# A minibinder against PhaE

## The starting interface

The starting design is a helical minibinder of 67 residues that lays its third helix against the target, with its first helix alongside. The target is PhaE, a poly(3-hydroxyalkanoate) polymerase subunit from Anaerolineae.

Target sequence: MPNQDPKTDPFANMIQFYENWSKTWAQAMSDAASSKTFVETMGKQMETNMESLALARKQFNEIMEQALQQMSLPTRAEVTSLADRLTRVEMKLDDLDAKMDEMLDLLKKSK

Starting binder: SSIIDLAEADVEIQEKMAKDNPDIQARLEEARKKLERLRGKDDKEARLELMEIMLTLMMIRIEIPSQ

Predicted structure:
């Protein structure tokens, strides 16, 4: 059964991270639309989101550790399925990190 | 279940914000289909797939302002 305590359940922590990201992004876009300093506001938000991405990587690693610990006698199919999923998540985390770096560079150049 | 509802609402919002971007629209529609398939599932593979979807939606949010 899944652990409901956010401090000990990395999946619950990832859900909270996603919720906070969504709310923070919506608020930043609203503030930027009402502000003459749109580029500066987006730059600050992007920097905050990069720190949150580092936390997401840590929580992903914890989810992976828990999945491996729960596999007492894994089949070859279970190992392959888990490895494929983990690889895709790692690729998406790398892509997100690269996109955030690229956006920060573009925001700096637009001054 | 409630996270699936949140993610589906996120898809709807992003579809409106990126209505003139067919590549983003296609990615959002694919995410919607995956969310519906995952509804009610709670095994470890379903959780990892949901994480993958959430990361995809976060990436699209970054891409929309750059259009």
């Amino acid at each position: 059964m899944p652990n409901q305590d956010p401090k000990t359940d990395p999946f619950a922590n990832m859900i909270q991270f996603y919720e906070n990201w969504s709310k923070t992004w919506a608020q930043a876009m609203s503030d930027a639309a009402s502000s003459k300093t749109f580029v500066e506001t987006m730059g600050k938000q992007m920097e905050t989101n990069m720190e949150s991405l580092a936390l997401a990587r840590k929580q992903f690693n914890e989810i992976m550790e828990q999945a491996l610990q729960q596999m007492s006698l894994p089949t070859r199919a279970e190992v392959t399925s888990l490895a494929d999923r983990l690889t895709r998540v790692e690729m998406k985390l790398d892509d997100l990190d690269a996109k955030m770096d690229e956006m920060l560079d573009l925001l700096k150049k637009s001054k | 279940s409630s996270i699936i509802d949140l993610a589906e609402a996120d898809v709807e919002i992003q579809e409106k914000m990126a209505k003139d971007n067919p590549d983003i629209q296609a990615r959002l529609e694919e995410a919607r289909k995956k969310l519906e398939r995952l509804r009610g599932k709670d095994d470890k593979e379903a959780r990892l797939e949901l994480m993958e979807i959430m990361l995809t939606l976060m990436m699209i949010r970054i891409e929309i302002p750059s259009q």

Nothing here has been made or tested in a laboratory, so all structures and binding effects are predictions.

Binder helix 3 presents Met51, Leu55, Met58 and Ile62 to a hydrophobic target surface that includes Met14, Tyr18, Trp21, Val89 and Leu96. The binder's Glu49 and Glu52 form salt bridges with target Arg85, and Glu52 also reaches Arg88. From helix 1, Asp10 hydrogen-bonds to target Tyr18.

Each step alters the reference, meaning the best design so far, and is compared with it.

## Helix 1 and the surface around target Tyr18

Step 1 changes glutamine 14 to leucine, and the design is predicted to bind much better. Neither side chain, in helix 1, keeps steady contact with the target. Binder Asp10 gains a hydrogen bond to target Ser22, but the contacts offer no clear explanation. Leucine may steady the binder's own fold. This becomes the reference.

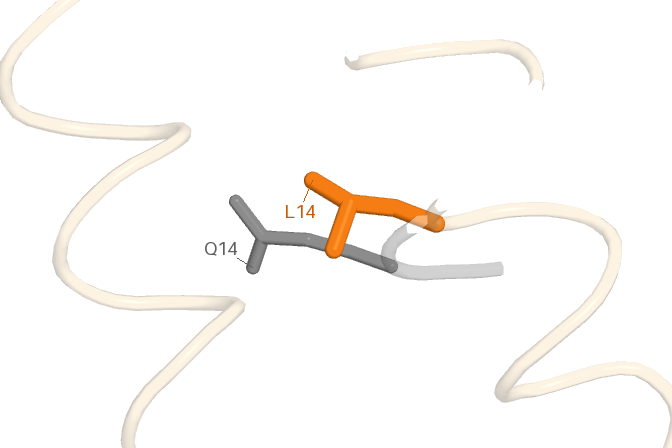
Glutamine 14 to leucine, with the old side chain gray and the new one orange; target residues, blue in these close-ups, are too distant to appear. Dashes in these pictures mark polar contacts in a single prediction; the text counts only contacts that most of the models share.

Step 2 pairs glutamate 45 to glutamine with methionine 54 to phenylalanine, giving a poorer predicted binder. In helix 3, Glu45 hydrogen-bonds to target Ser81 and forms a salt bridge with Arg85, whereas neutral glutamine only grazes that area. Phe54 keeps methionine's contacts with target Met14 and Tyr18 but loses Ile15. Either replacement could be responsible, and neither is kept.

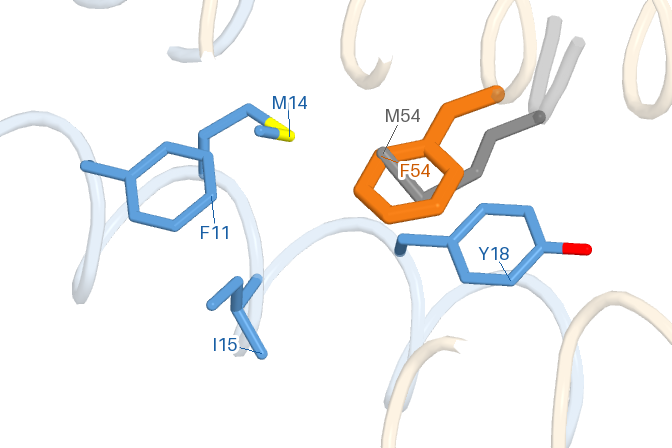
Methionine 54 to phenylalanine, with target Phe11, Met14, Ile15 and Tyr18.

Step 3 takes methionine 54 to leucine and arginine 61 to glutamine, and predicted binding is about the same. Leu54 touches only target Tyr18. Near the end of helix 3, Gln61 trades arginine's contact with target Ser22 for a hydrogen bond to Trp21 and packing against Trp25. Both may be tolerated, or their effects may cancel. The reference stays.

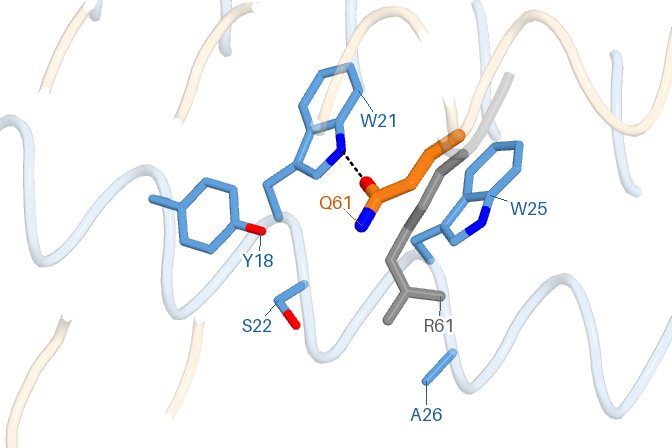
Arginine 61 to glutamine, with target Trp21, Ser22 and Trp25.

## The patch around target Arg85

Step 4 changes leucine 6 to methionine and glutamate 52 to phenylalanine. The result is predicted to bind much worse, and it has no reliable placement on the target. In the reference, Leu6 rests against target Tyr18 and Glu19, while Glu52 pairs with Arg85 and Arg88. A bulky ring may crowd this basic patch, although the methionine could also contribute. Both are dropped.

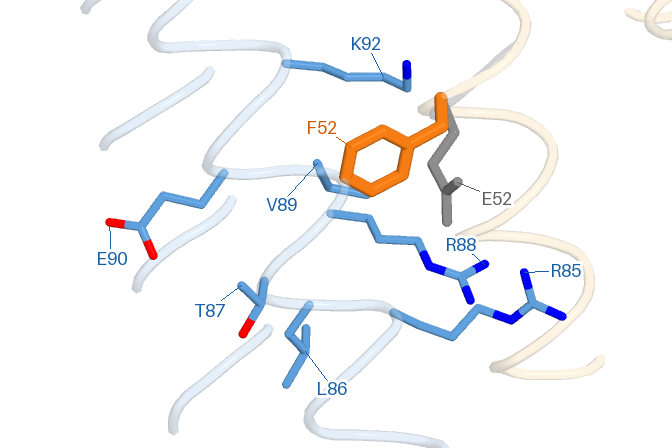
Glutamate 52 to phenylalanine, overlaid on the earlier pose, with target Arg85, Arg88, Val89 and Lys92.

Step 5 combines glutamate 49 to aspartate with glutamate 52 to alanine, making a much better predicted binder. Ala52 gives up its predecessor's salt bridges but still sits against target Arg88 and Lys92. Asp49 now pairs with both Arg85 and Arg88, where Glu49 reached only Arg85. Plausibly, one short acid serves both arginines while alanine leaves them room. Both replacements enter the reference.

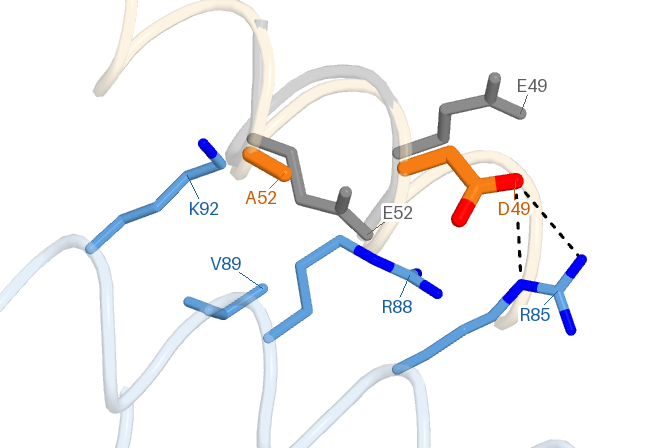
Glutamate 52 to alanine and glutamate 49 to aspartate, with target Arg85, Arg88, Val89 and Lys92.

In step 6, leucine 48 to glutamate is predicted to bind much worse, and no dependable pose emerges. Leu48 lies against target Arg85 and Leu86. Although an arginine is close, this site probably needs a nonpolar side chain, since burying a carboxylate means stripping away its water. Leucine stays.

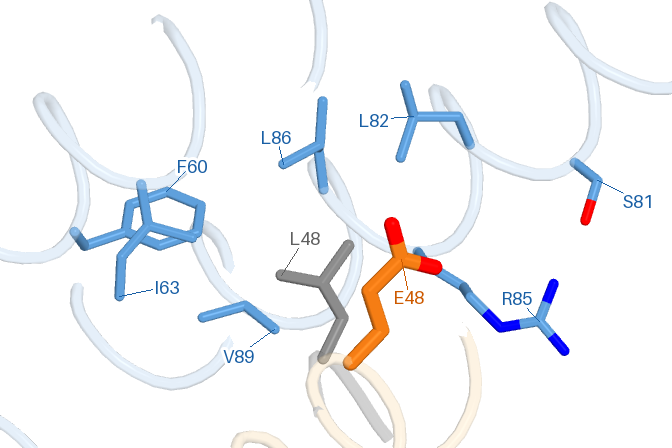
Leucine 48 to glutamate, overlaid on the earlier pose, with target Phe60, Leu82, Arg85 and Leu86.

## The aromatic cluster around target Trp21

Step 7 changes leucine 6 to arginine and methionine 58 to leucine, and the pair is predicted to bind better. Arg6 only brushes target Tyr18 and Glu19, against which leucine packed. Leu58 keeps methionine's partners, target Phe17, Tyr18, Trp21 and Leu96. A less flexible side chain may fill this pocket at lower entropic cost, but the credit cannot be divided. Both are carried forward.

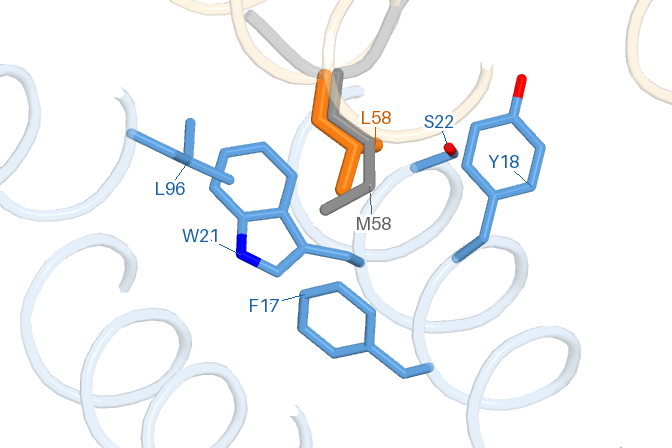
Methionine 58 to leucine, with target Phe17, Tyr18, Trp21 and Leu96.

Step 8, leucine 58 to isoleucine, yields a much poorer predicted binder. The pocket partners are unchanged, but further along, binder Arg61 loses its contact with target Ser22 and its backbone hydrogen bond with Trp25, and Pro65 leaves target Met29. Isoleucine branches next to the backbone, unlike leucine or methionine, and may push this end of the helix out of position. The reference keeps leucine.

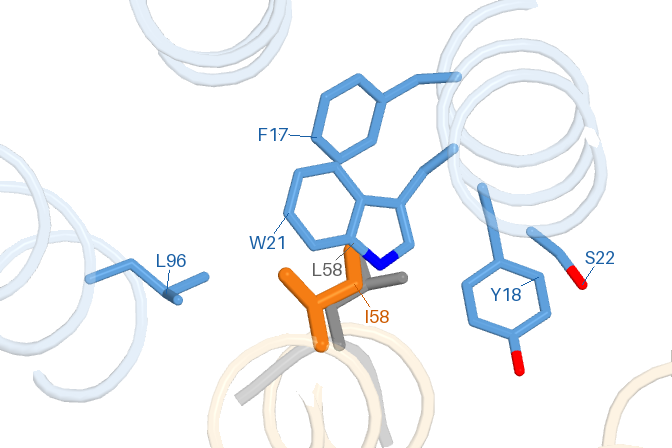
Leucine 58 to isoleucine, with target Phe17, Tyr18, Trp21 and Leu96.

## Along helix 3 and the following loop

Step 9 takes leucine 48 to tryptophan and proline 65 to isoleucine. Predicted binding is much worse, with the docking uncertain. Tryptophan may be too large for leucine's place beside target Arg85 and Leu86. Removing Pro65, which touches target Met29, may also loosen the loop. Neither is retained.

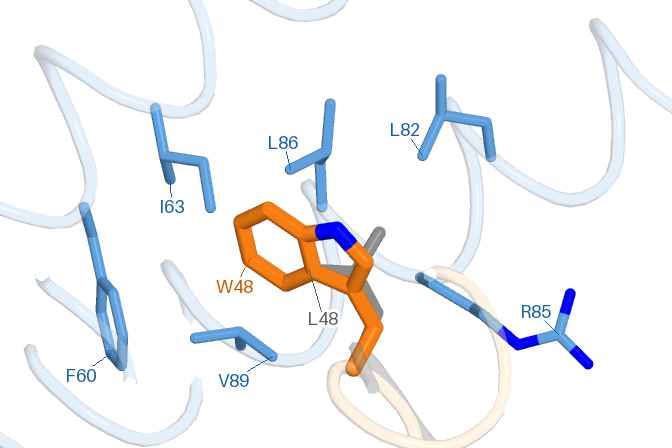
Leucine 48 to tryptophan, with target Phe60, Ile63, Arg85 and Leu86.

With glutamate 45 to aspartate and methionine 54 to phenylalanine, step 10 is predicted to bind much worse. Asp45 adds a salt bridge to target Arg85, and Phe54 adds Met14 to its Tyr18 contact. However, binder Met51 loses target Phe11 and Ile63. Phe54 also appears in step 2, suggesting that its ring disturbs neighbouring packing, though it is never tried alone. The reference stands.

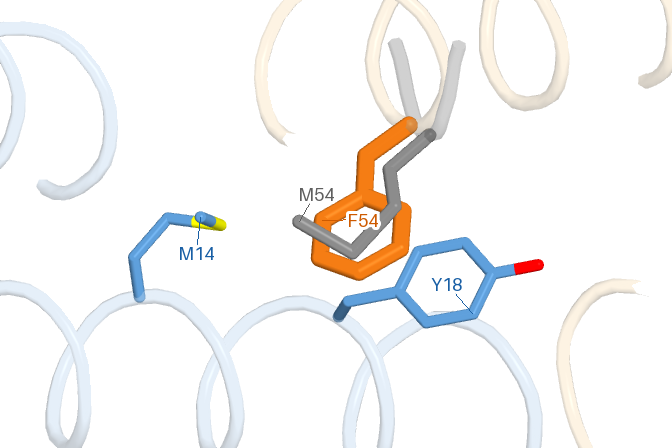
Methionine 54 to phenylalanine, with target Met14 and Tyr18.

Step 11 joins leucine 48 to glutamate with leucine 50 to glutamine, and this is a much poorer predicted binder, lacking a trustworthy pose. Leu50 has only marginal contact with target Phe11. Glu48 alone gives the same kind of loss in step 6, so little can be learned about Gln50. Both are discarded.

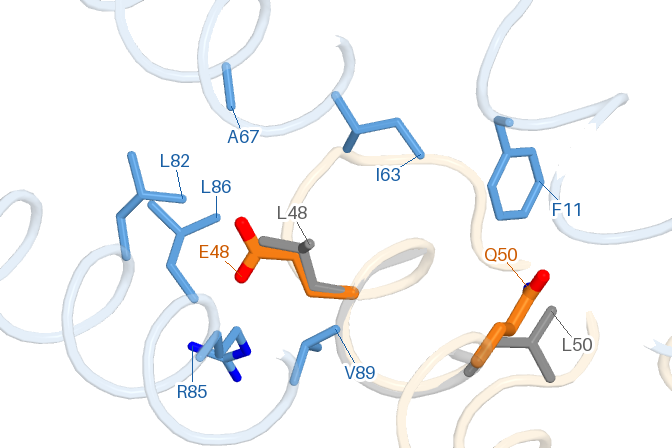
Leucine 48 to glutamate and leucine 50 to glutamine, overlaid on the earlier pose, with target Phe11, Arg85 and Leu86.

## The charged edges of the interface

Step 12 changes aspartate 10 to glutamate and arginine 47 to lysine. The design is predicted to bind much worse and cannot be placed reliably. Both charges are preserved, but a longer acid may misalign Asp10's hydrogen bond to target Tyr18, and lysine lacks the flat guanidinium group that could help Arg47 pack against target Phe11. The reference is unchanged.

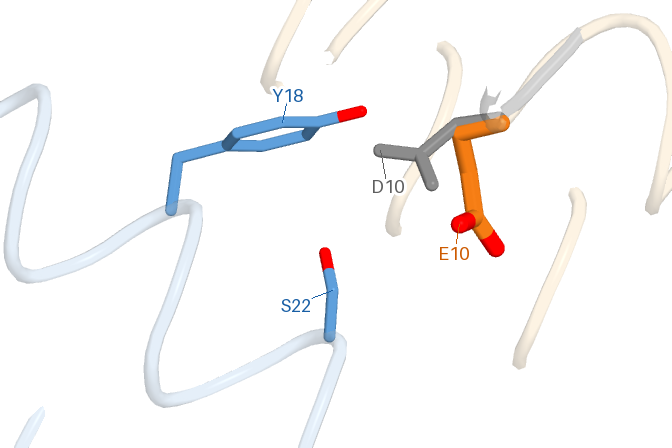
Aspartate 10 to glutamate, overlaid on the earlier pose, with target Tyr18 and Ser22.

In step 13, arginine 6 to glutamate and aspartate 49 to serine make a much poorer predicted binder, again without a settled pose. Serine cannot supply Asp49's salt bridges to target Arg85 and Arg88, and Glu6 could repel target Glu19. Both explanations are plausible, and neither replacement is kept.

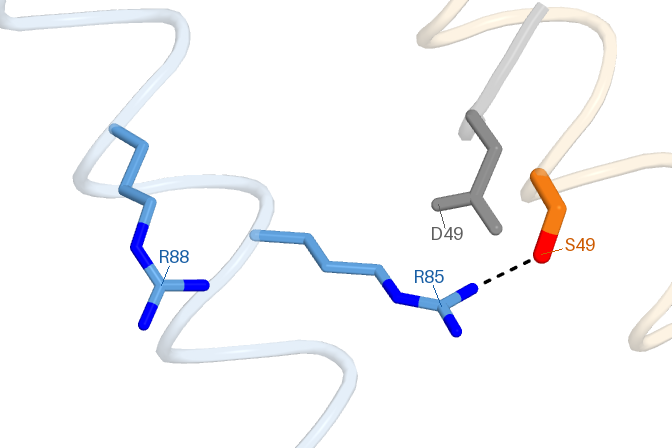
Aspartate 49 to serine, with target Arg85 and Arg88.

Step 14 tries arginine 47 to asparagine with alanine 52 to tyrosine, and predicted binding is much worse. Asn47 still touches target Phe11, and Tyr52 adds Val89 to alanine's partners, Arg88 and Lys92. Yet binder Thr56 loses its hydrogen bond to target Lys92, and Leu58 loses Leu96. As in step 4, a ring at position 52 may wedge the helices apart. Both are set aside.

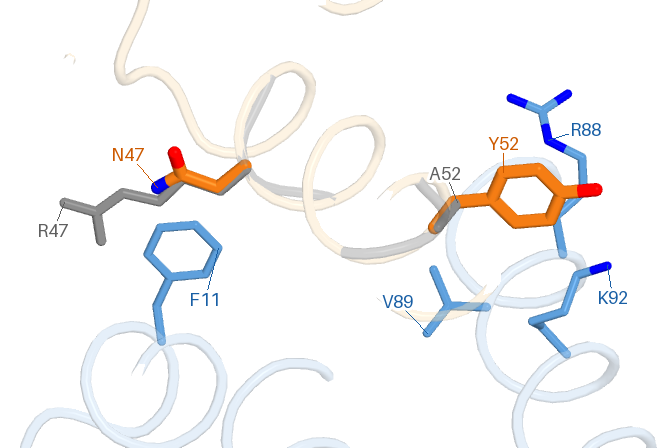
Alanine 52 to tyrosine and arginine 47 to asparagine, with target Phe11, Arg88, Val89 and Lys92.

Step 15, aspartate 49 to glutamine plus methionine 54 to valine, is predicted to bind much worse, and its placement is doubtful. As in step 13, the charge facing target Arg85 and Arg88 is removed. Valine is also short and less favorable in helices, and may not reach target Tyr18 as methionine does. The reference holds.

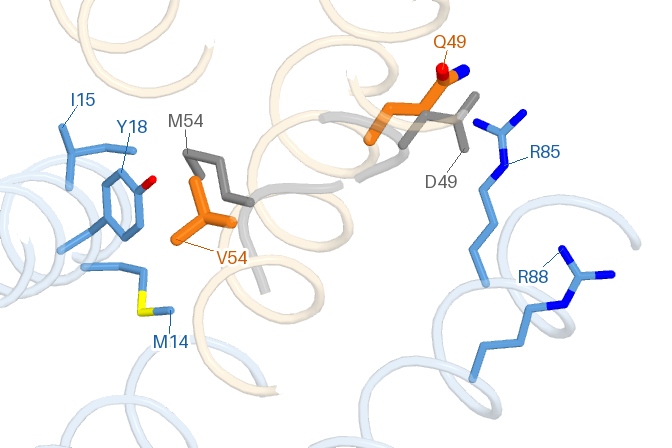
Methionine 54 to valine and aspartate 49 to glutamine, with target Tyr18, Arg85 and Arg88.

Step 16 changes methionine 54 to leucine and methionine 59 to aspartate, producing a much poorer predicted binder. Leu54 keeps target Tyr18. Met59 lies along target Asp95, Leu96 and Lys99, but Asp59 instead pairs with target Arg57 in a shifted pose, and binder Asp49 loses target Arg88. Since Leu54 is part of the neutral step 3, the aspartate is the likelier cause. Neither is adopted.

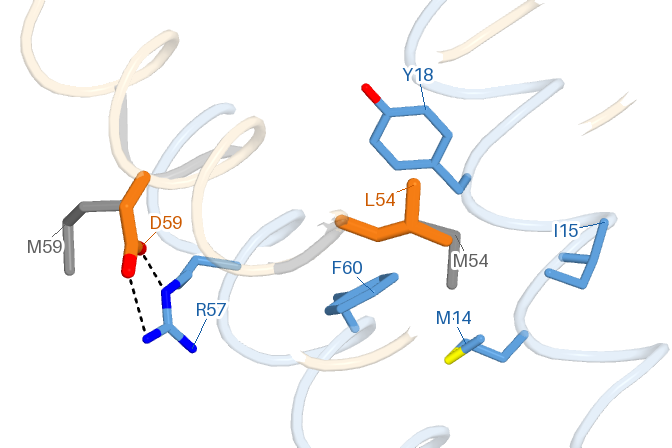
Methionine 59 to aspartate and methionine 54 to leucine, with the old binder overlaid on the new pose and target Tyr18, Arg57 and Phe60.

## What PhaE asks of a binder

The best design comes from step 7 and carries Arg6, Leu14, Asp49, Ala52 and Leu58. It is predicted to bind much better than the starting design, with a confidently modelled interface.

Final binder: SSIIDRAEADVEILEKMAKDNPDIQARLEEARKKLERLRGKDDKEARLDLMAIMLTLLMIRIEIPSQ

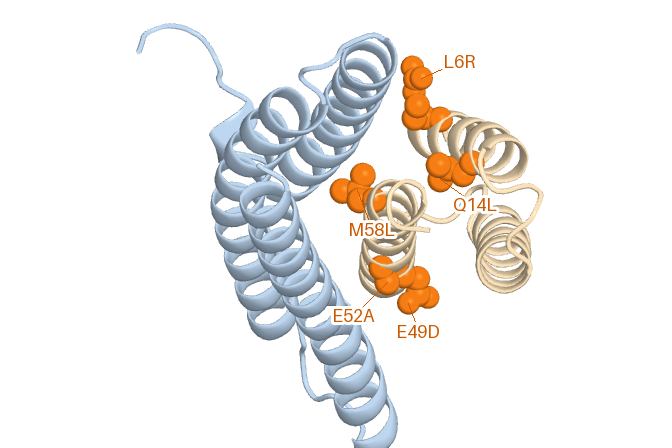
The final complex, with the target pale blue, the binder pale orange and side chains that differ from the start as orange spheres.

The predictions favor a hydrophobic stripe on binder helix 3, with leucine at 48 against target Leu86, leucine at 58 in the aromatic pocket, and methionine at 54 and 59. Binder Met51, Leu55 and Ile62 complete the stripe, although they are never varied. At the edges, the favored arrangement is aspartate at 49 facing target Arg85 and Arg88, a small residue at 52, and Asp10 bonded to target Tyr18. Leucine at 14 helps without steady target contact.

The clearest things to avoid are glutamate at 48 and isoleucine at 58, each tested alone. Paired replacements also argue, less firmly, against aromatic rings at 52 or 54, a neutral residue at 49 and an acid at 59. In these predictions, an added contact or salt bridge is no guarantee of improvement, and the side chain that leaves its neighbours well seated tends to be favored.